Variants of a minibinder against a Megasphaera BMC domain protein

Our target is a BMC domain protein from Megasphaera, with this sequence: MGKALGLIEVIGFSTAVEVADAMIKSADVILIGVEITKGNGFVTIKVSGDVGAVNAAVETGKAVADLFGKFISADSIARPHEAMHYVFIEKEKK

The starting design is a minibinder of 65 residues: SLSSFDQIVLIIVEEAKNYLKGLPKSEYDQFLEDLDDYDDLGGLADQVKQAIEDLKQRARELKNQ

Predicted structure:
Amino acid sequence: MGKALGLIEVIGFSTAVEVADAMIKSADVILIGVEITKGNGFVTIKVSGDVGAVNAAVETGKAVADLFGKFISADSIARPHEAMHYVFIEKEKK
Amino acid sequence: SLSSFDQIVLIIVEEAKNYLKGLPKSEYDQFLEDLDDYDDLGGLADQVKQAIEDLKQRARELKNQ
């Protein structure tokens, strides 16, 4: 069973950091990428993990972004295309 | 060693460096202004704060090339 993909789009770098941190600490997901949308500081955080973990992380990320008033969008993809399956960050200190 | 929070900041800084590689020079001033958002984060380790400042300096250098 492949890894699911979670996406959260927010306004601003500081919000992106807070959201990503909360997602990783609240569920068994890894941060697999960040994309910076040209212009207004929109930042998309991408996490990967089992479907349940990704859904929990996305819910947490949305709640944190809403607390700052900087939430744009969120989605989870249960079976993303295989070419998107990669790992690049450790969740704990190292 | 760095906290997970500090590590997340460094990852986003690295993505911002990659984004800078393809950025037209006309957009460098806006990019530098967007980087000021990082200054709002509290509790960052000194080496992380330095990484942010280094990114700003790199953008200024590229702007002037």

Every structure and every effect described here is a computational prediction, not a measurement.

We begin with Y19->D, in the binder's first helix, and this variant is predicted to bind far more weakly than the starting design. The tyrosine only grazes the target's I36, K38 and G39, yet with aspartate the binder cannot be placed with any confidence. Perhaps a short, charged side chain is unwelcome beside I36, but such light contacts hardly explain so large an effect. The starting design remains the parent sequence, the one we build on.

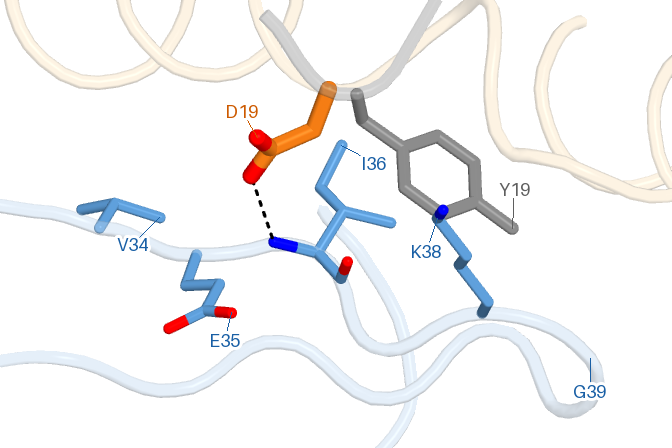
Y19->D with target residues V34, E35, I36, K38 and G39, showing the old side chain in gray, the new one in orange and the target's residues in blue. Throughout, dashed lines are the polar contacts of just the one model drawn; the discussion ignores those that don't recur across predictions.

In the second helix, Y38->R gives weaker predicted binding. The tyrosine rests against the target's F13. The arginine instead meets the target's I11 and N40, hydrogen bonding to the backbone of N40, and the binder shifts, separating its loop residue L41 from the target's V17. The new contacts apparently do not make up for an aromatic ring against F13, and the tyrosine stays.

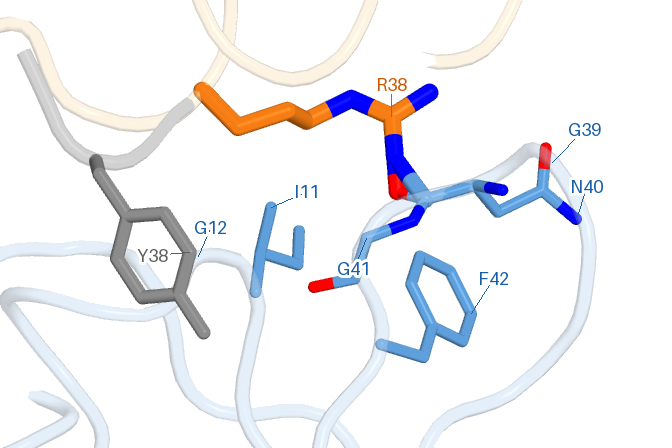
Y38->R with target residues I11, G12, N40 and their neighbors, the old binder laid onto the new pose.

Back in the first helix, the variant F5->I is expected to bind much more weakly. Phenylalanine lies across V17, E18 and D21 on a target helix, while isoleucine reaches only D21. The binder moves, and its Y38 and L41 lose the target's F13 and V17, respectively. A shorter, branched side chain probably cannot span this stretch of helix.

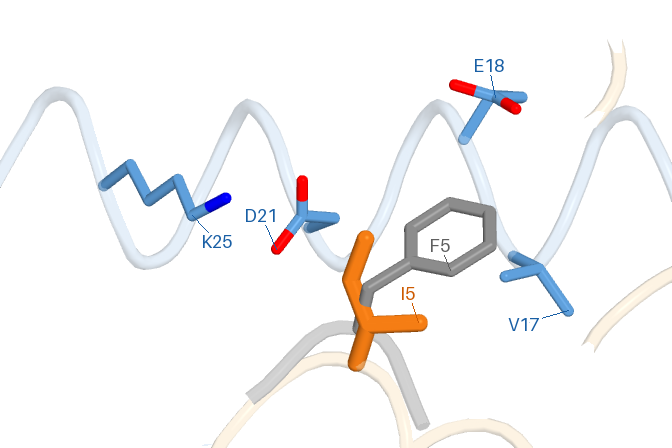
F5->I with target residues V17, E18, D21 and K25.

One position earlier, S4->Q is predicted to bind more tightly. Serine scarcely reaches the target's D21 and K25, whereas glutamine hydrogen bonds to D21 and leans on the target's I24. The likely advantage is length, since glutamine can bring its amide to the carboxylate while offering some surface to a hydrophobic neighbor. This variant becomes the parent sequence.

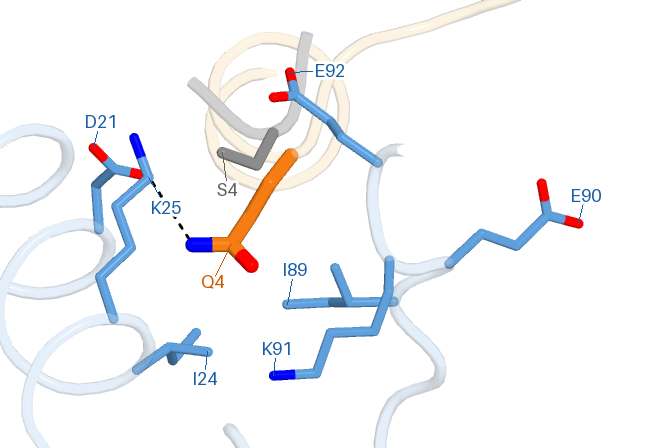
S4->Q with target residues D21, I24, K25 and I89 through E92.

Next comes D37->Y, in the second helix, and modelled binding is weaker. The aspartate hydrogen bonds to the backbone of the target's F13 and S14 and to the S14 side chain. These residues begin a helix, where exposed backbone NH groups suit a carboxylate well. Tyrosine touches S14 and finds a hydrogen bond to the target's E18, but gives up the original bonds, while the binder's Y38 loses the target's F13. That seems a poor exchange, and we keep the aspartate.

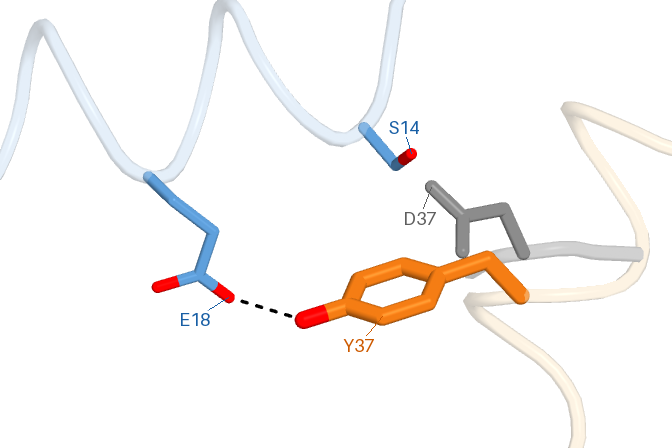
D37->Y with target residues S14 and E18, the old binder laid onto the new pose.

With V9->E, in the first helix, the design is predicted to bind far more weakly. Both side chains touch the target's V17, so the contact survives but its chemistry changes. Holding a charge against a hydrophobic valine presumably costs the glutamate some of its water with little in return. The binder's L41 also comes away from the target's S14 and V17.

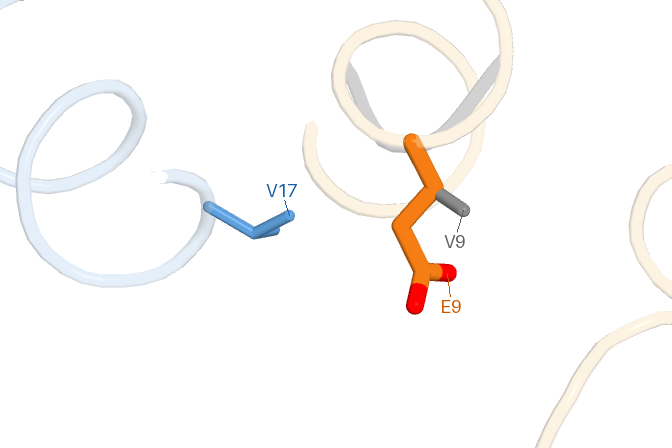
V9->E beside target residue V17.

Now F5->I returns, this time on the parent sequence carrying Q4, and predicted binding is again much weaker. As before, isoleucine keeps the target's D21 and loses V17 and E18, and the binder's L41 parts from V17. Seeing the same losses in both backgrounds supports the idea that reach matters at position 5.

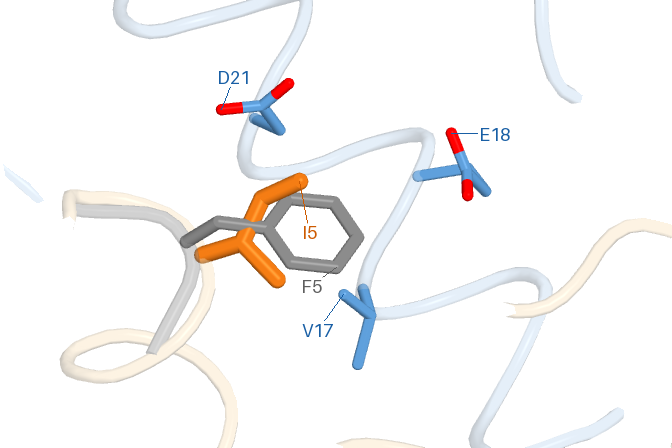
F5->I with target residues V17, E18 and D21.

The variant Y38->K is computed to bind more weakly. Lysine abandons the tyrosine's contact with the target's F13 and only brushes the target's K70. The binder shifts, and its D34 loses F13 too. Arginine and lysine thus behave alike, which suggests that a flexible, positive side chain cannot seat the second helix as the ring does.

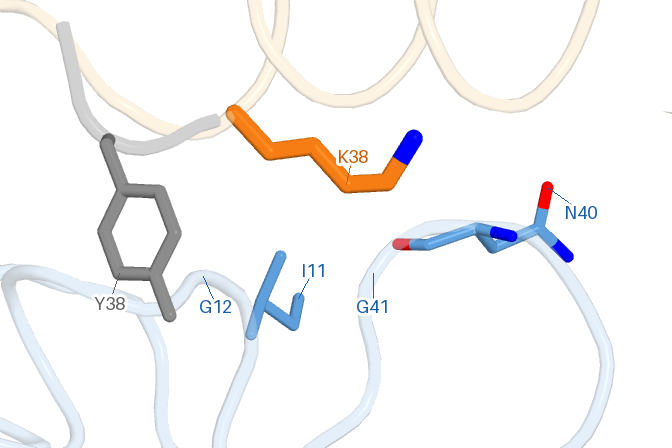
Y38->K with target residues I11, G12, N40 and G41, the old binder laid onto the new pose.

In the first helix, I8->R makes predicted binding far weaker. Isoleucine sits among the target's V17, A20, D21 and I24, a mostly hydrophobic patch. With arginine there is no reliable arrangement of the complex, so we have no new contacts to read. We can only infer that a long, charged side chain fits this patch badly, even with an aspartate nearby.

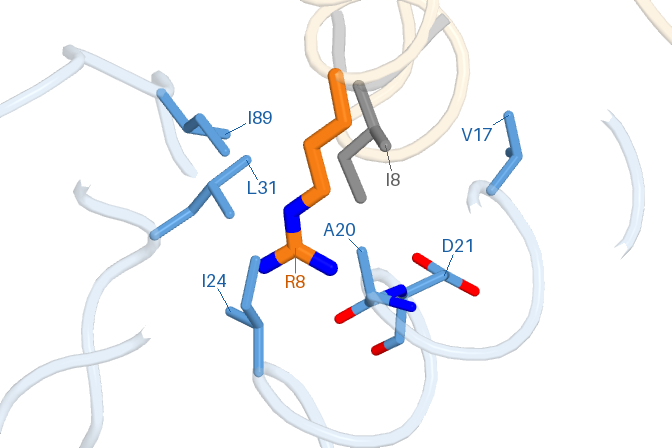
I8->R with target residues V17, A20, D21, I24, L31 and I89, the variant laid onto the earlier design's pose.

Take L35->W, in the second helix: this variant is expected to bind much more weakly. Leucine and tryptophan both lie against the target's F13, and the only contact lost is between the binder's L41 and the target's V17. The bulky indole may disturb how the helix settles around F13, although the contacts alone do not account for the size of the drop.

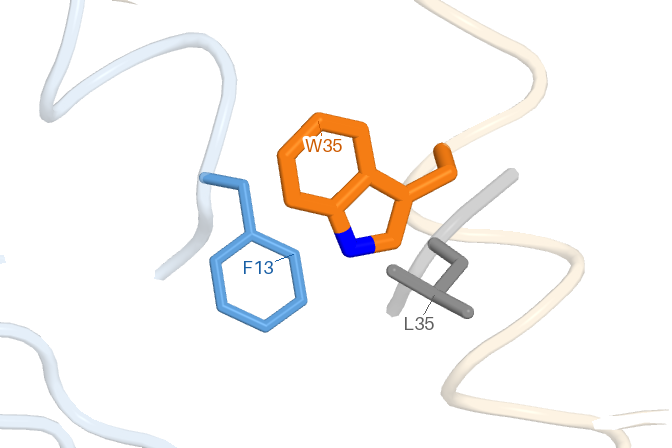
L35->W beside target residue F13.

The replacement F5->K gives a variant predicted to bind more tightly. Like phenylalanine, lysine lies along the target's V17 and D21, and it turns the contact with the target's E18 into a salt bridge. It plausibly supplies the reach that isoleucine lacks, plus a charge suited to this acidic surface. Elsewhere, the binder's Y19 and Q30 gain hydrogen bonds to the target's G39 backbone and N40, respectively, while the binder's I8 and I12 lose some packing. The parent sequence now carries Q4 and K5.

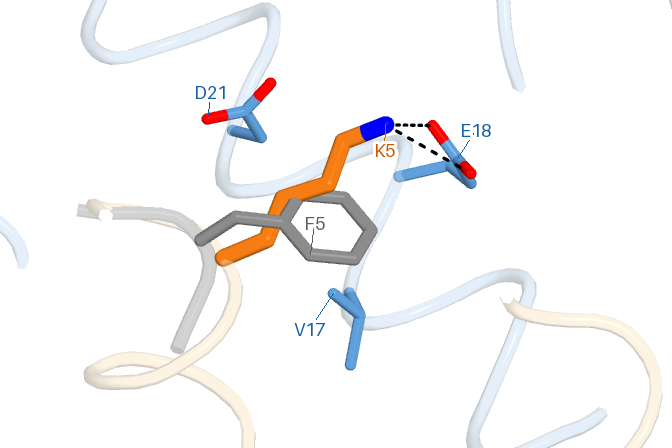
F5->K with target residues V17, E18 and D21.

Further along the first helix, A16->W is modelled as binding far more weakly. Alanine makes only glancing contact with the target's I36, while tryptophan presses against both I36 and the target's F13. In the binder's second helix, however, Q30 loses the target's N40 and D34 loses F13. The large ring may be crowding that helix away, so added contact in one place can cost more in another.

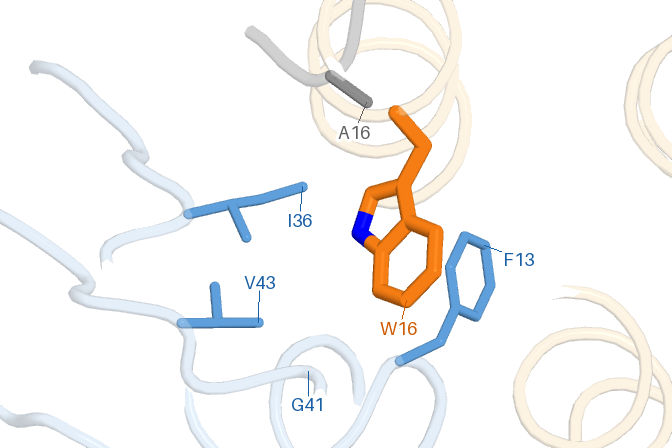
A16->W with target residues F13, I36, G41 and V43.

For I8->L, predicted binding is about the same. Leucine touches the target's V17, A20 and D21, just as isoleucine does, though the binder's Q30 loses its hydrogen bond to the target's N40. Set beside the arginine variant, this suggests that size and hydrophobic character count for more here than exact branching. The parent sequence keeps isoleucine.

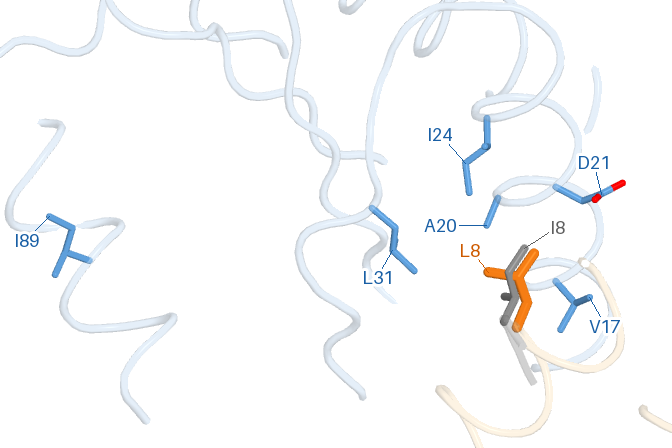
I8->L with target residues V17, A20, D21, I24, L31 and I89.

Returning to the second helix, L35->D is predicted to bind much more weakly. Where leucine sits against the target's F13, aspartate hardly reaches it, and the binder's neighboring D34 loses both F13 and the target's G41. A short carboxylate is probably a poor substitute for hydrocarbon next to a phenyl ring.

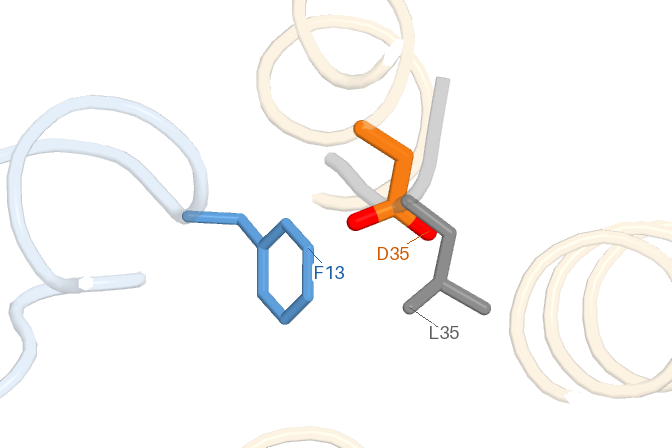
L35->D beside target residue F13.

At the end of that helix, D40->K yields tighter predicted binding. Either residue only skims the target's S14, and no other contact changes, so the contacts do not explain the gain. One possibility is longer-range electrostatics, since the binder's second helix is rich in acidic residues and the target presents E18 and D21. K40 joins Q4 and K5 in the parent sequence.

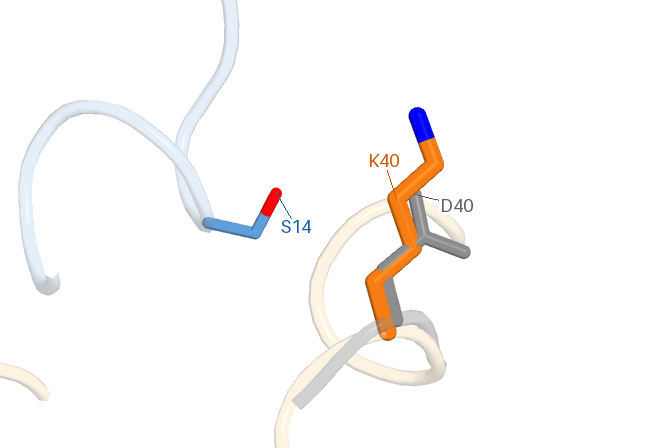
D40->K beside target residue S14.

The variant L35->F is computed to bind far more weakly. Phenylalanine keeps leucine's contact with the target's F13, and the binder's V9, L41 and I52 now touch that ring as well. But the binder's D37 loses its hydrogen bond to the F13 backbone, and its D34 leaves the target's F13 and N40. Together with tryptophan and aspartate, this points to a position that needs a hydrophobic side chain of about leucine's size.

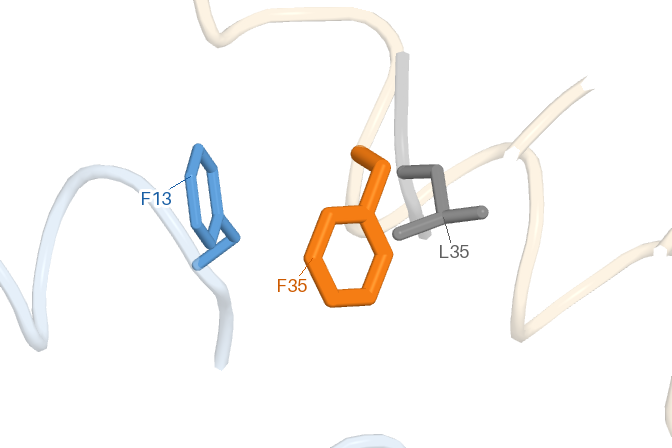
L35->F beside target residue F13.

With D37->L, binding is predicted to be much weaker. Leucine resembles aspartate in shape, but its side chain cannot hydrogen bond, so the bonds to the target's F13 and S14 give way to a faint touch on S14. The binder's Y19, Q30 and D34 also lose contacts with the target loop at G39 and N40, despite new packing elsewhere. As with tyrosine, the likely cause is the missing carboxylate, and the parent sequence stands.

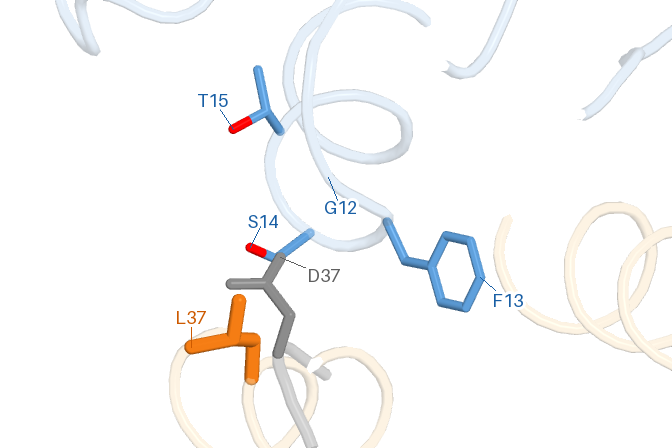
D37->L with target residues G12, F13, S14 and T15.

The best design of the series is therefore S4->Q + F5->K + D40->K. Its interface is modelled with confidence, and it is predicted to bind far more tightly than the starting design. Here is its sequence: SLSQKDQIVLIIVEEAKNYLKGLPKSEYDQFLEDLDDYDKLGGLADQVKQAIEDLKQRARELKNQ

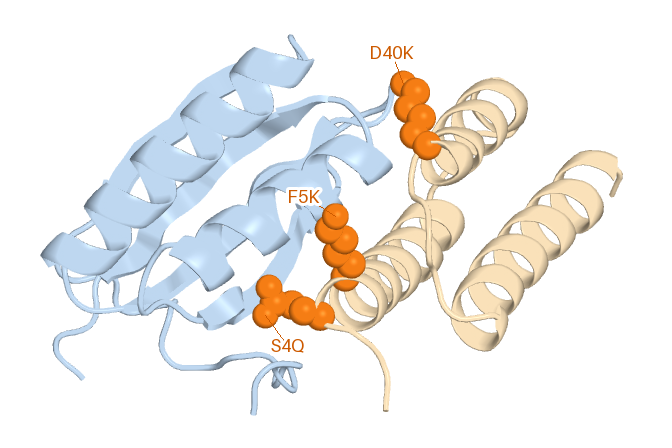
The whole final complex, with the target in pale blue, the binder in pale orange and the side chains that differ from the start as orange spheres.

So what does this target want from a binder? Along the binder's first helix, the predictions favor long polar side chains facing the target's acids: glutamine at 4 for D21 and lysine at 5 for E18. Beside them they favor modest hydrophobic residues, isoleucine or leucine at 8 and valine at 9, around the target's V17. The binder's I11, I12 and E15 extend the interface over the target strand around V34, though no variant tests them, and alanine at 16 and tyrosine at 19 are worth keeping.

On the second helix, the predictions favor leucine at 35 and tyrosine at 38 against the target's F13, aspartate at 37 for the backbone of the target's F13 and S14, and, for less clear reasons, lysine over aspartate at 40. Contact between the binder's L41 and the target's V17 also looks worth preserving, since many variants with weaker predicted binding lose it. What the predictions discourage is charge in the hydrophobic contacts at 8, 9, 35 and 38, aspartate at 19, large rings at 16 and 35, a short branched residue at 5, and giving up the hydrogen bonds at 37.